Scientist: The target is a DUF6283 family protein from Deinococcus, or possibly one domain of it: MQEILPLRNNDDIRALFSLKRPCKDCPFRRDVESYLHPAWAERMVRELDEGTPFFCHKRSTEPGYHVTDRRVRYCAGHQLWALAQDRLPQPNVLALALGLWSHEQLDAGSVPVIESAQELIEHHGGAL

The starting design is a 70-residue minibinder: QEYLIILLVRAGPEDQEKYVREIYRANGKDPSDEEVRKFSRAVQKLKESGYSEKSKIEYVEMFLNVIINN

Folding the sequences together gives this model.
């Protein structure tokens, strides 16, 4: 797991959860053609089930990006994917319990989101 | 203090609030019963989520300043 920078205050929480809808090239979008290695989804399902954080890929490729950069934001597509399965990623569990985040912050209807582990694997060309 | 978080994540239900209080006190705070119950409830939700013990400890540690100063 990547090292996670300690949060200083509520503003850091709000920034981490600031993305409301999946980005243009989000791998969790049903309407985005797969551009990733076919084994990606199988590996990612395992890592996310273990609690690995999933940050917005657009932000993760910017110059100067790394785990100590407070510009990182949690992926909205991942969050919606988890919610479709009646789950919350670990940071959402904590933020919800603290009253600093709610499901309503996500724009669930803005784009079609993959809704299961099997669908994610199939979408990216994994095992049939 | 990191050790206290490990103990909290590993604690059974009967000891969870004890370790929450110890964490507050280690940070110079005197928590209300409601604050203790809220933090304990959040940890209980993490324990129910099925993620690894290591990741639970890391996320509690990441959020700690926000939790105890809220």
């Amino acid at each position: 797991m990547q090292e996670i920078l300690p949060l200083r205050n509520n503003d850091d929480i709000r920034a981490l959860f600031s993305l409301k809808r999946p980005c243009k090239d989000c791998p969790f979008r049903r309407d985005v053609e797969s551009y990733l290695h076919p084994a990606w989804a199988e590996r990612m399902v395992r890592e996310l089930d273990e609690g690995t954080p999933f940050f917005c890929h657009k932000r993760s490729t910017e110059p100067g990006y790394h785990v100590t950069d407070r510009r990182v934001r949690y992926c909205a597509g991942h969050q919606l994917w988890a919610l479709a399965q009646d789950r919350l990623p670990q940071p959402n569990v904590l933020a919800l319990a603290l009253g600093l985040w709610s499901h309503e912050q996500l724009d669930a209807g803005s784009v079609p989101v993959i809704e299961s582990a099997q669908e994610l694997i199939e979408h990216h060309g994994g095992a049939l | 203090q990191e050790y206290l978080i490990i103990l909290l994540v590993r604690a059974g239900p009967e000891d969870q609030e004890k370790y929450v209080r110890e964490i507050y006190r280690a940070n110079g705070k005197d928590p209300s019963d409601e604050e203790v119950r809220k933090f304990s409830r959040a940890v209980q939700k993490l324990k129910e989520s099925g993620y690894s013990e290591k990741s639970k400890i890391e996320y509690v540690e990441m959020f700690l300043n926000v939790i105890i100063n809220n």

How does it sit?

Colleague: The structures and outcomes here are all computed predictions, with no assay behind them. The binder uses its third and fourth helices and the loop between them. Its Leu46, Tyr59, Phe63, Val66 and Ile67 cover a largely nonpolar target surface that includes Leu7, Ile13, Pro91, Val93, Leu94 and Leu98. Binder Ser52 and Ser55 hydrogen-bond to the backbone of target Glu50.

Scientist: Take the binder with tryptophan in place of Lys38.

Colleague: That is predicted to be severely damaging. Lys38, in the third helix, rests against target Leu98, while the mutant has no reliable binding position. A rigid double ring may not fit where a flexible chain does.

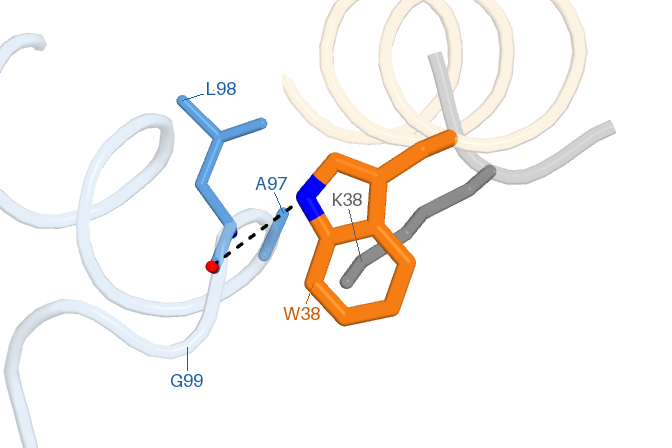
Tryptophan in place of Lys38 near target Ala97, Leu98 and Gly99, with the old side chain gray, the new one orange and target residues blue. The close-ups each come from a single predicted structure, whose polar contacts are dashed; the description keeps to bonds found in a majority of the models.

Scientist: What about phenylalanine in place of Val60, in the fourth helix?

Colleague: Predicted affinity falls. Either side chain only grazes target Leu94, and binder Asn70 gains contact with target Leu98, so the contacts don't explain the decline.

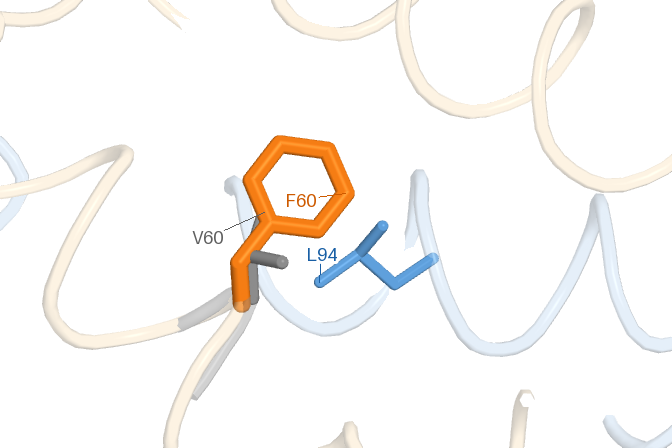
Phenylalanine in place of Val60, beside target Leu94.

Scientist: And phenylalanine in place of Ala42?

Colleague: The predicted effect is strongly negative. Ala42 sits in the third helix, just brushing target Leu94 and Ala97, and the mutant cannot be placed with confidence. The gap probably suits a methyl group and is too narrow for a ring.

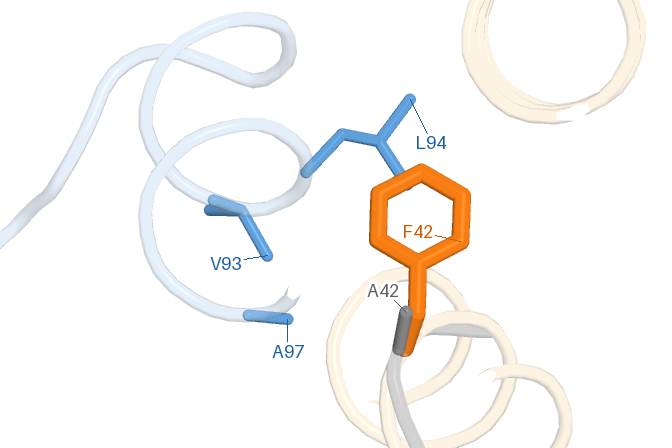
Phenylalanine in place of Ala42, overlaid on the earlier pose near target Val93, Leu94 and Ala97.

Scientist: In the loop, what does alanine in place of Ser49 do?

Colleague: It is predicted to boost binding, and this mutant becomes the incumbent, the design to beat. Serine only skims target Arg87 and Gln90, whereas alanine's backbone hydrogen-bonds to Arg87. Binder Ser52 also gains a backbone-to-backbone bond with target Glu50. Dropping the hydroxyl may let the loop settle more closely.

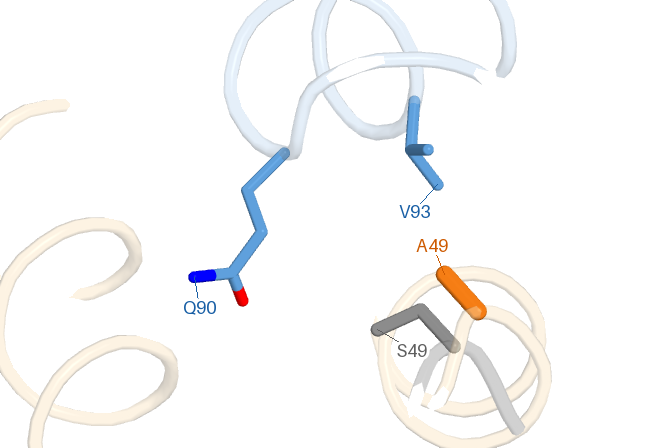
Alanine in place of Ser49, with target Gln90 and Val93.

Scientist: With Ala49 kept, how does glycine in place of Ser55 fare?

Colleague: Predicted affinity rises, so Gly55 joins the incumbent. Ser55, early in the fourth helix, touches target Gly51 and hydrogen-bonds to Gln90 and the Glu50 backbone. Glycine hardly reaches Gln90, and some loop contacts go too. However, the binder's Lys56 backbone now bonds to Gln90, while its Ala42 and Lys45 meet target Leu98 and Ala97, respectively. Removing the side chain seems to let the helices seat better.

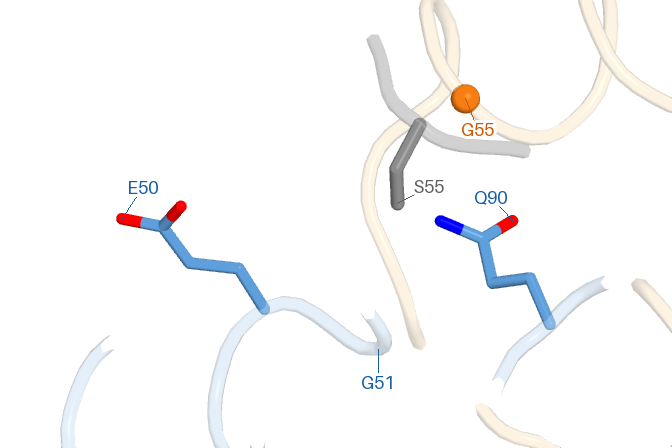
Glycine in place of Ser55, with target Glu50, Gly51 and Gln90.

Scientist: Next door, histidine in place of Lys56?

Colleague: That is predicted to be tolerated, with no gain, so lysine stays. Both residues bond to target Gln90 through the backbone, which presumably makes the side chain secondary.

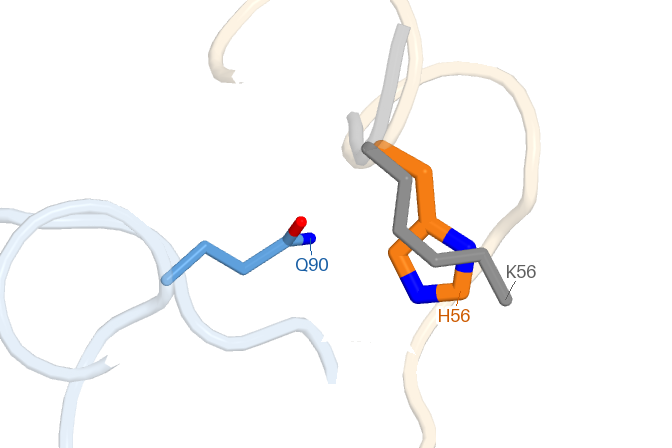
Histidine in place of Lys56, beside target Gln90.

Scientist: How about threonine in place of Tyr59?

Colleague: Predicted affinity holds steady, and the incumbent stands. Tyrosine reaches from the fourth helix to target Met1, Pro53, Gln90 and Pro91. The much smaller threonine keeps Gln90 and adds Leu94, while binder Met62 takes over Pro91. The ring appears dispensable.

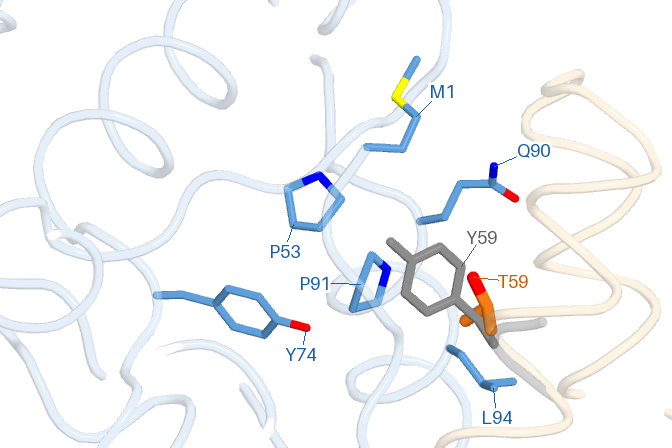
Threonine in place of Tyr59, among target Met1, Pro53, Gln90, Pro91 and Leu94.

Scientist: And glutamine in place of Glu58?

Colleague: The predicted effect is neutral, so the swap is set aside. Glutamate grazes target Met1 and glutamine grazes Ile4, suggesting that charge matters little at this fringe.

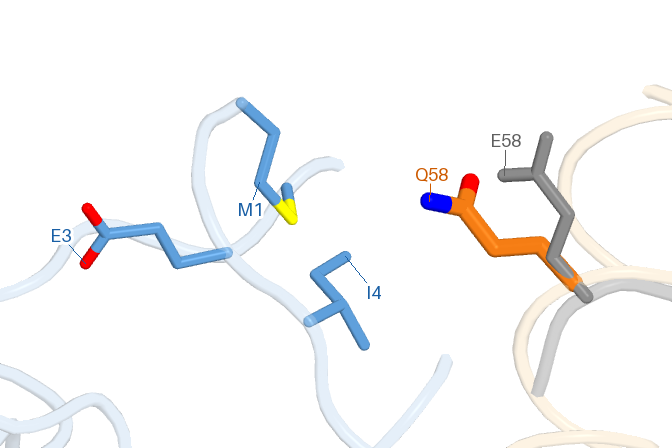
Glutamine in place of Glu58, near target Met1, Glu3 and Ile4.

Scientist: Suppose we combine arginine in place of both Leu46 and Lys56, tryptophan in place of Glu58 and phenylalanine in place of Tyr59.

Colleague: Together they are predicted to diminish binding greatly, leaving no dependable model of the complex. In the incumbent, Leu46 lies against target Gln90 and Val93, and the other swapped residues face Gln90 or the area around Met1. Putting a charge against Val93 could be costly, but no swap can be singled out.

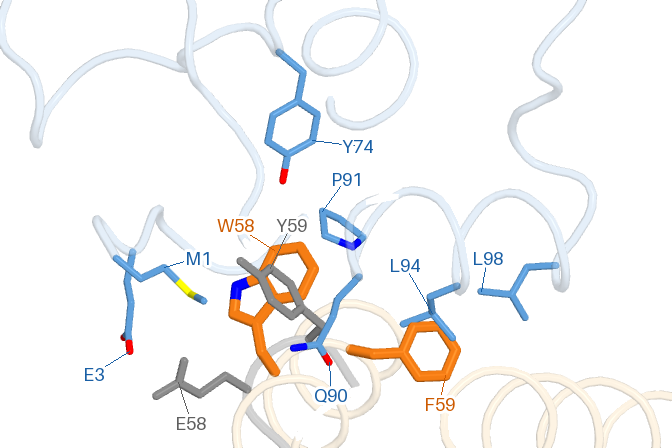
Tryptophan in place of Glu58 and phenylalanine in place of Tyr59, overlaid on the earlier pose near target Met1, Gln90 and Pro91.

Scientist: What happens with leucine in place of Phe63?

Colleague: Predicted affinity falls steeply. Phe63 extends from the fourth helix among target Leu7, Pro91, Leu94 and Ala95; with leucine, the binder's placement becomes uncertain. Being hydrophobic is apparently not enough, and this hollow probably needs the ring's size and flat shape.

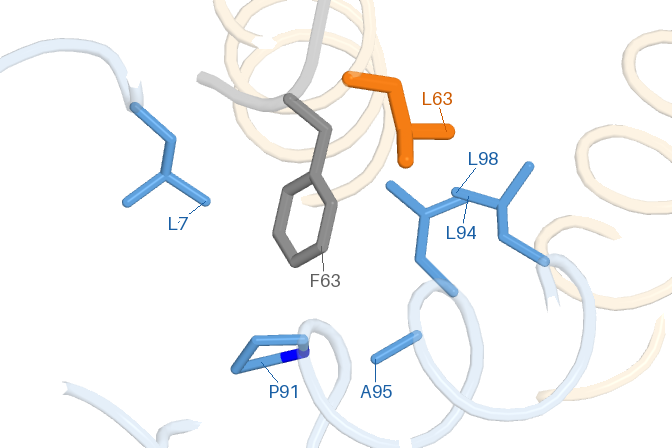
Leucine in place of Phe63, overlaid on the earlier pose among target Leu7, Pro91, Leu94, Ala95 and Leu98.

Scientist: Consider glycine in place of Tyr51, aspartate in place of Glu58, threonine in place of Tyr59 and glutamine in place of Asn70.

Colleague: The set is predicted to be advantageous, and all of it passes into the incumbent. Glycine gives up Tyr51's bond to the target Leu88 backbone and only brushes Asp49, Glu50, Gly51 and Gln90 there. Meanwhile the backbones of binder Gly50 and Ser52 gain bonds to target Gln90, and Ser52 regains its backbone pairing with Glu50. Asp58 has no lasting contact, Thr59 meets target Leu94, and Gln70 bonds to target Asn10, which Asn70 was no longer reaching. A more pliable loop may help, but the credit belongs to the group.

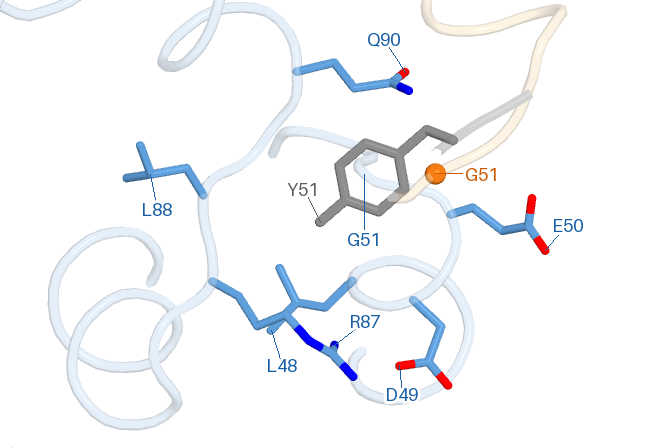
Glycine in place of Tyr51, near target Asp49, Glu50, Gly51, Leu88 and Gln90.

Scientist: From there, take tryptophan in place of Leu46, serine in place of Ala49, leucine in place of Ser52 and tyrosine in place of Phe63.

Colleague: The predicted effect is heavily negative, and no credible binding arrangement emerges. In the incumbent, Leu46 and Ala49 touch target Val93, Ser52 bonds to Glu50 and Gln90, and Phe63 has nonpolar surroundings. Crowding near Val93 or a buried tyrosine hydroxyl could be responsible, though the effects cannot be separated.

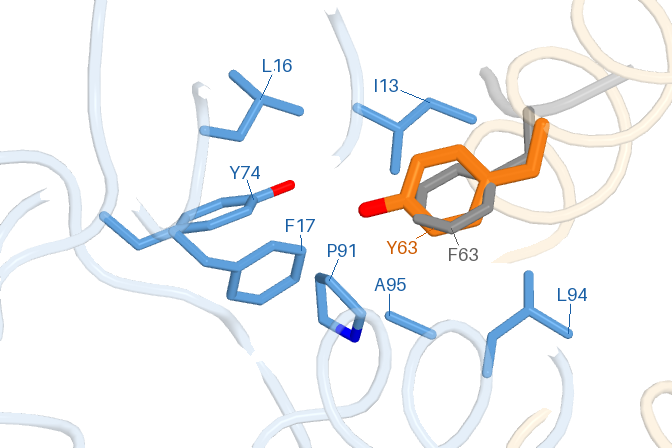
Tyrosine in place of Phe63, among target Ile13, Pro91, Leu94 and Ala95.

Scientist: What of glutamate in place of both Gly55 and Asp58, alanine in place of Phe63 and lysine in place of Ile67?

Colleague: This mutant is predicted to be very damaging to binding, and it sits differently. Glu55 bonds to target Thr52 but brings its negative charge close to Glu50. Ala63 trades the ring's broad contact for a faint touch on target Leu94, Lys67 loses isoleucine's hold on Leu98, and position 58 stays clear. Repulsion and lost nonpolar contact plausibly share the blame.

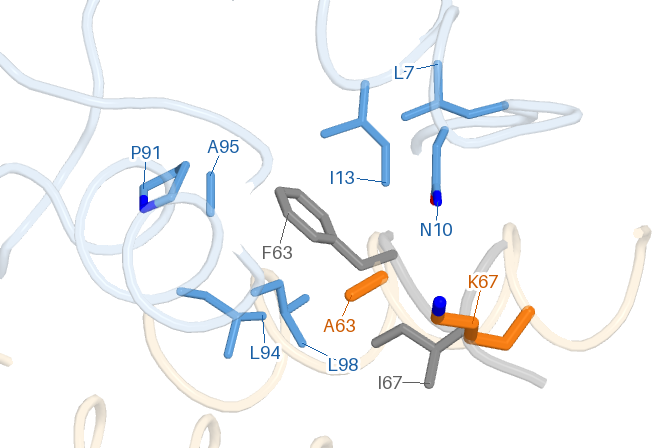
Alanine in place of Phe63 and lysine in place of Ile67, near target Leu7, Ile13, Leu94 and Leu98.

Scientist: Back at position 60, alanine in place of Val60?

Colleague: It is predicted to be tolerated without benefit, so valine remains. Both only skim target Leu94, and contacts elsewhere are traded. Given the phenylalanine mutant, this position seems to accept shrinking more readily than enlargement.

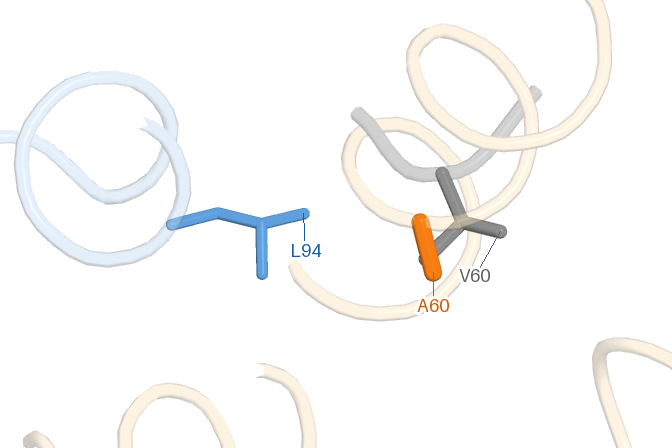
Alanine in place of Val60, beside target Leu94.

Scientist: And isoleucine in place of Val66?

Colleague: Predicted affinity falls sharply. Late in the fourth helix, valine nestles against target Leu7, Arg8, Asn9, Asn10 and Ile13, of which isoleucine keeps only Leu7 and Ile13. The binder moves, its Phe63 leaving target Leu7 and its Ile67 leaving Leu98. One extra carbon may be enough to lever the helix out of position.

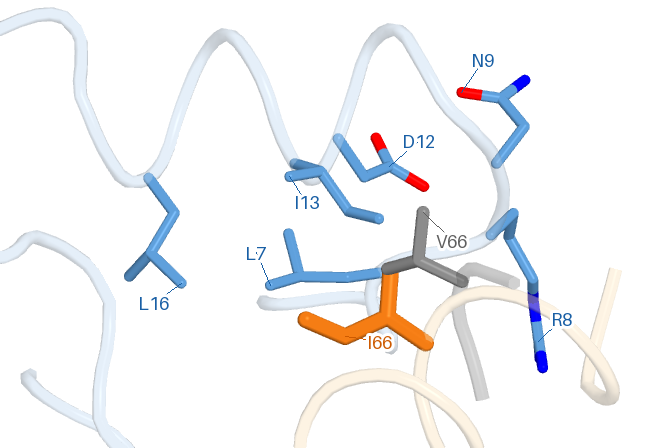
Isoleucine in place of Val66, with the old binder overlaid on the new pose near target Leu7, Arg8, Asn9 and Ile13.

Scientist: How about tyrosine in place of Leu46, proline in place of Asp58, alanine in place of Met62 and threonine in place of Val66?

Colleague: These swaps are predicted to diminish binding drastically, with no trustworthy docking. They alter the residues that meet target Val93, Thr68 and Ile13, namely Leu46, Met62 and Val66. Asp58 contributes no contact, but proline there could disrupt the helix. Any of them might matter.

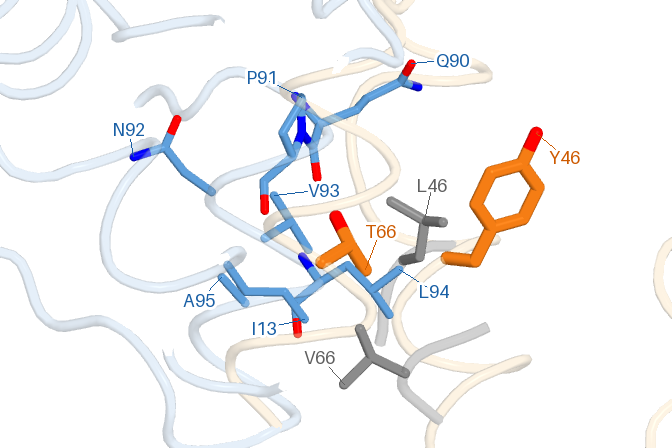
Threonine in place of Val66 and tyrosine in place of Leu46, overlaid on the earlier pose near target Ile13, Gln90 and Val93.

Scientist: What does aspartate in place of Ser52 do?

Colleague: Predicted affinity is essentially unchanged, and serine is retained. Aspartate loses serine's close fit against target Glu50 but preserves the backbone bonds to Glu50 and Gln90, which is likely why the charge is accommodated.

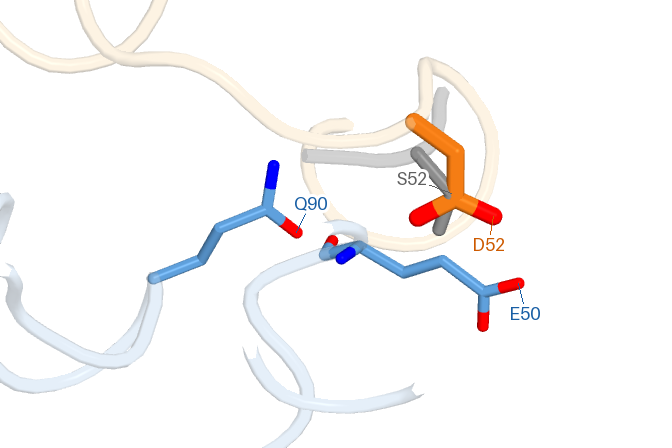
Aspartate in place of Ser52, with target Glu50 and Gln90.

Scientist: In the third helix, phenylalanine in place of Lys45?

Colleague: That is predicted to be highly damaging. Lysine lies against target Ala97, and the ring adds Val93, but the binder is displaced. Its Ala49 leaves Val93, its Gly50 loses the bond to target Gln90, and its Ser52 loses the backbone pairing with Glu50. Despite new bonds elsewhere, the bulk seems to unseat the loop.

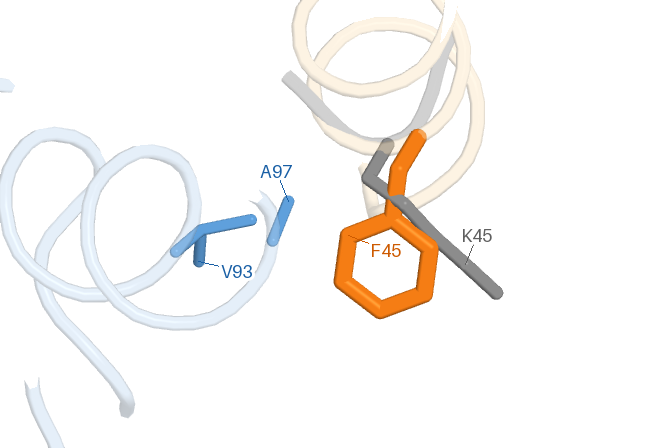
Phenylalanine in place of Lys45, with target Val93 and Ala97.

Scientist: And asparagine in place of Gly55?

Colleague: The predicted effect is negative. Where glycine just grazes target Gln90, asparagine touches Gly51 and bonds to Thr52 and the Glu50 backbone. Yet binder Ser52 loses its bond to Gln90, and Val66 loses touch with target Asn10. As with serine, a side chain here seems to cost more in overall fit than its bonds repay.

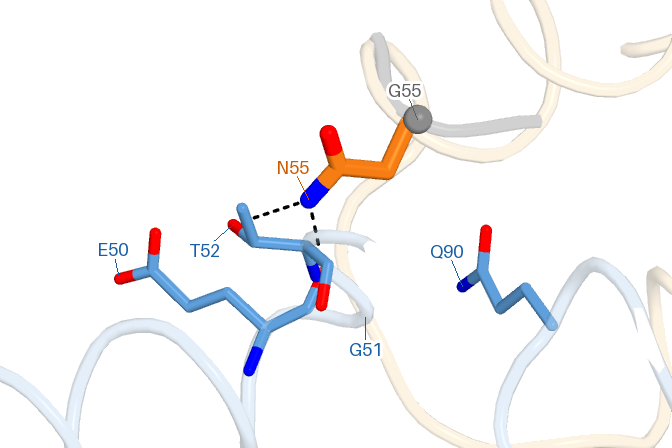
Asparagine in place of Gly55, with target Glu50, Gly51, Thr52 and Gln90.

Scientist: Which design comes out best overall?

Colleague: The incumbent carrying Ala49, Gly51, Gly55, Asp58, Thr59 and Gln70, with a confidently modelled interface and predicted binding far better than the start's: QEYLIILLVRAGPEDQEKYVREIYRANGKDPSDEEVRKFSRAVQKLKEAGGSEKGKIDTVEMFLNVIINQ

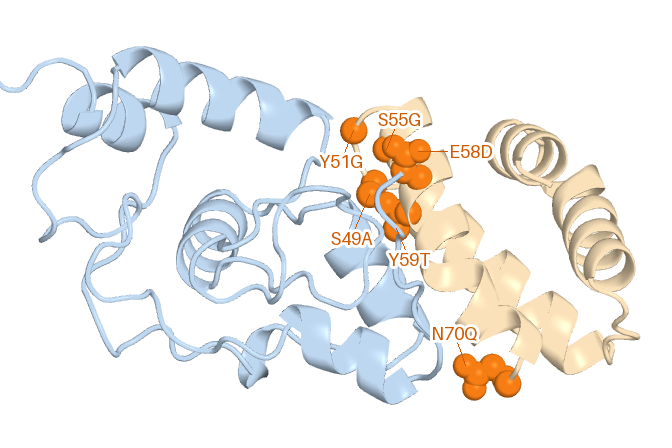
The whole final complex, with the target pale blue, the binder pale orange and side chains that differ from the start as orange spheres.

Scientist: So what does this target want from a binder?

Colleague: The predictions favor a snug nonpolar face: phenylalanine at 63 among target Leu7, Ile13, Pro91 and Leu94, and valine at 66 beside Ile13. Leu46 against target Val93 and Ile67 against Leu98 complete it, though neither is swapped alone. They also favor alanine at 42 and 49 and glycine at 55, with the binder's backbone bonding to target Glu50 and Gln90. Gly51 and Gln70 have support only as part of a group, while positions 56, 58 and 59 allow some variation. They weigh against aromatic bulk at 38, 42, 45 or 60, shrinking Phe63, enlarging Val66, and adding a side chain at 55, even one that makes hydrogen bonds.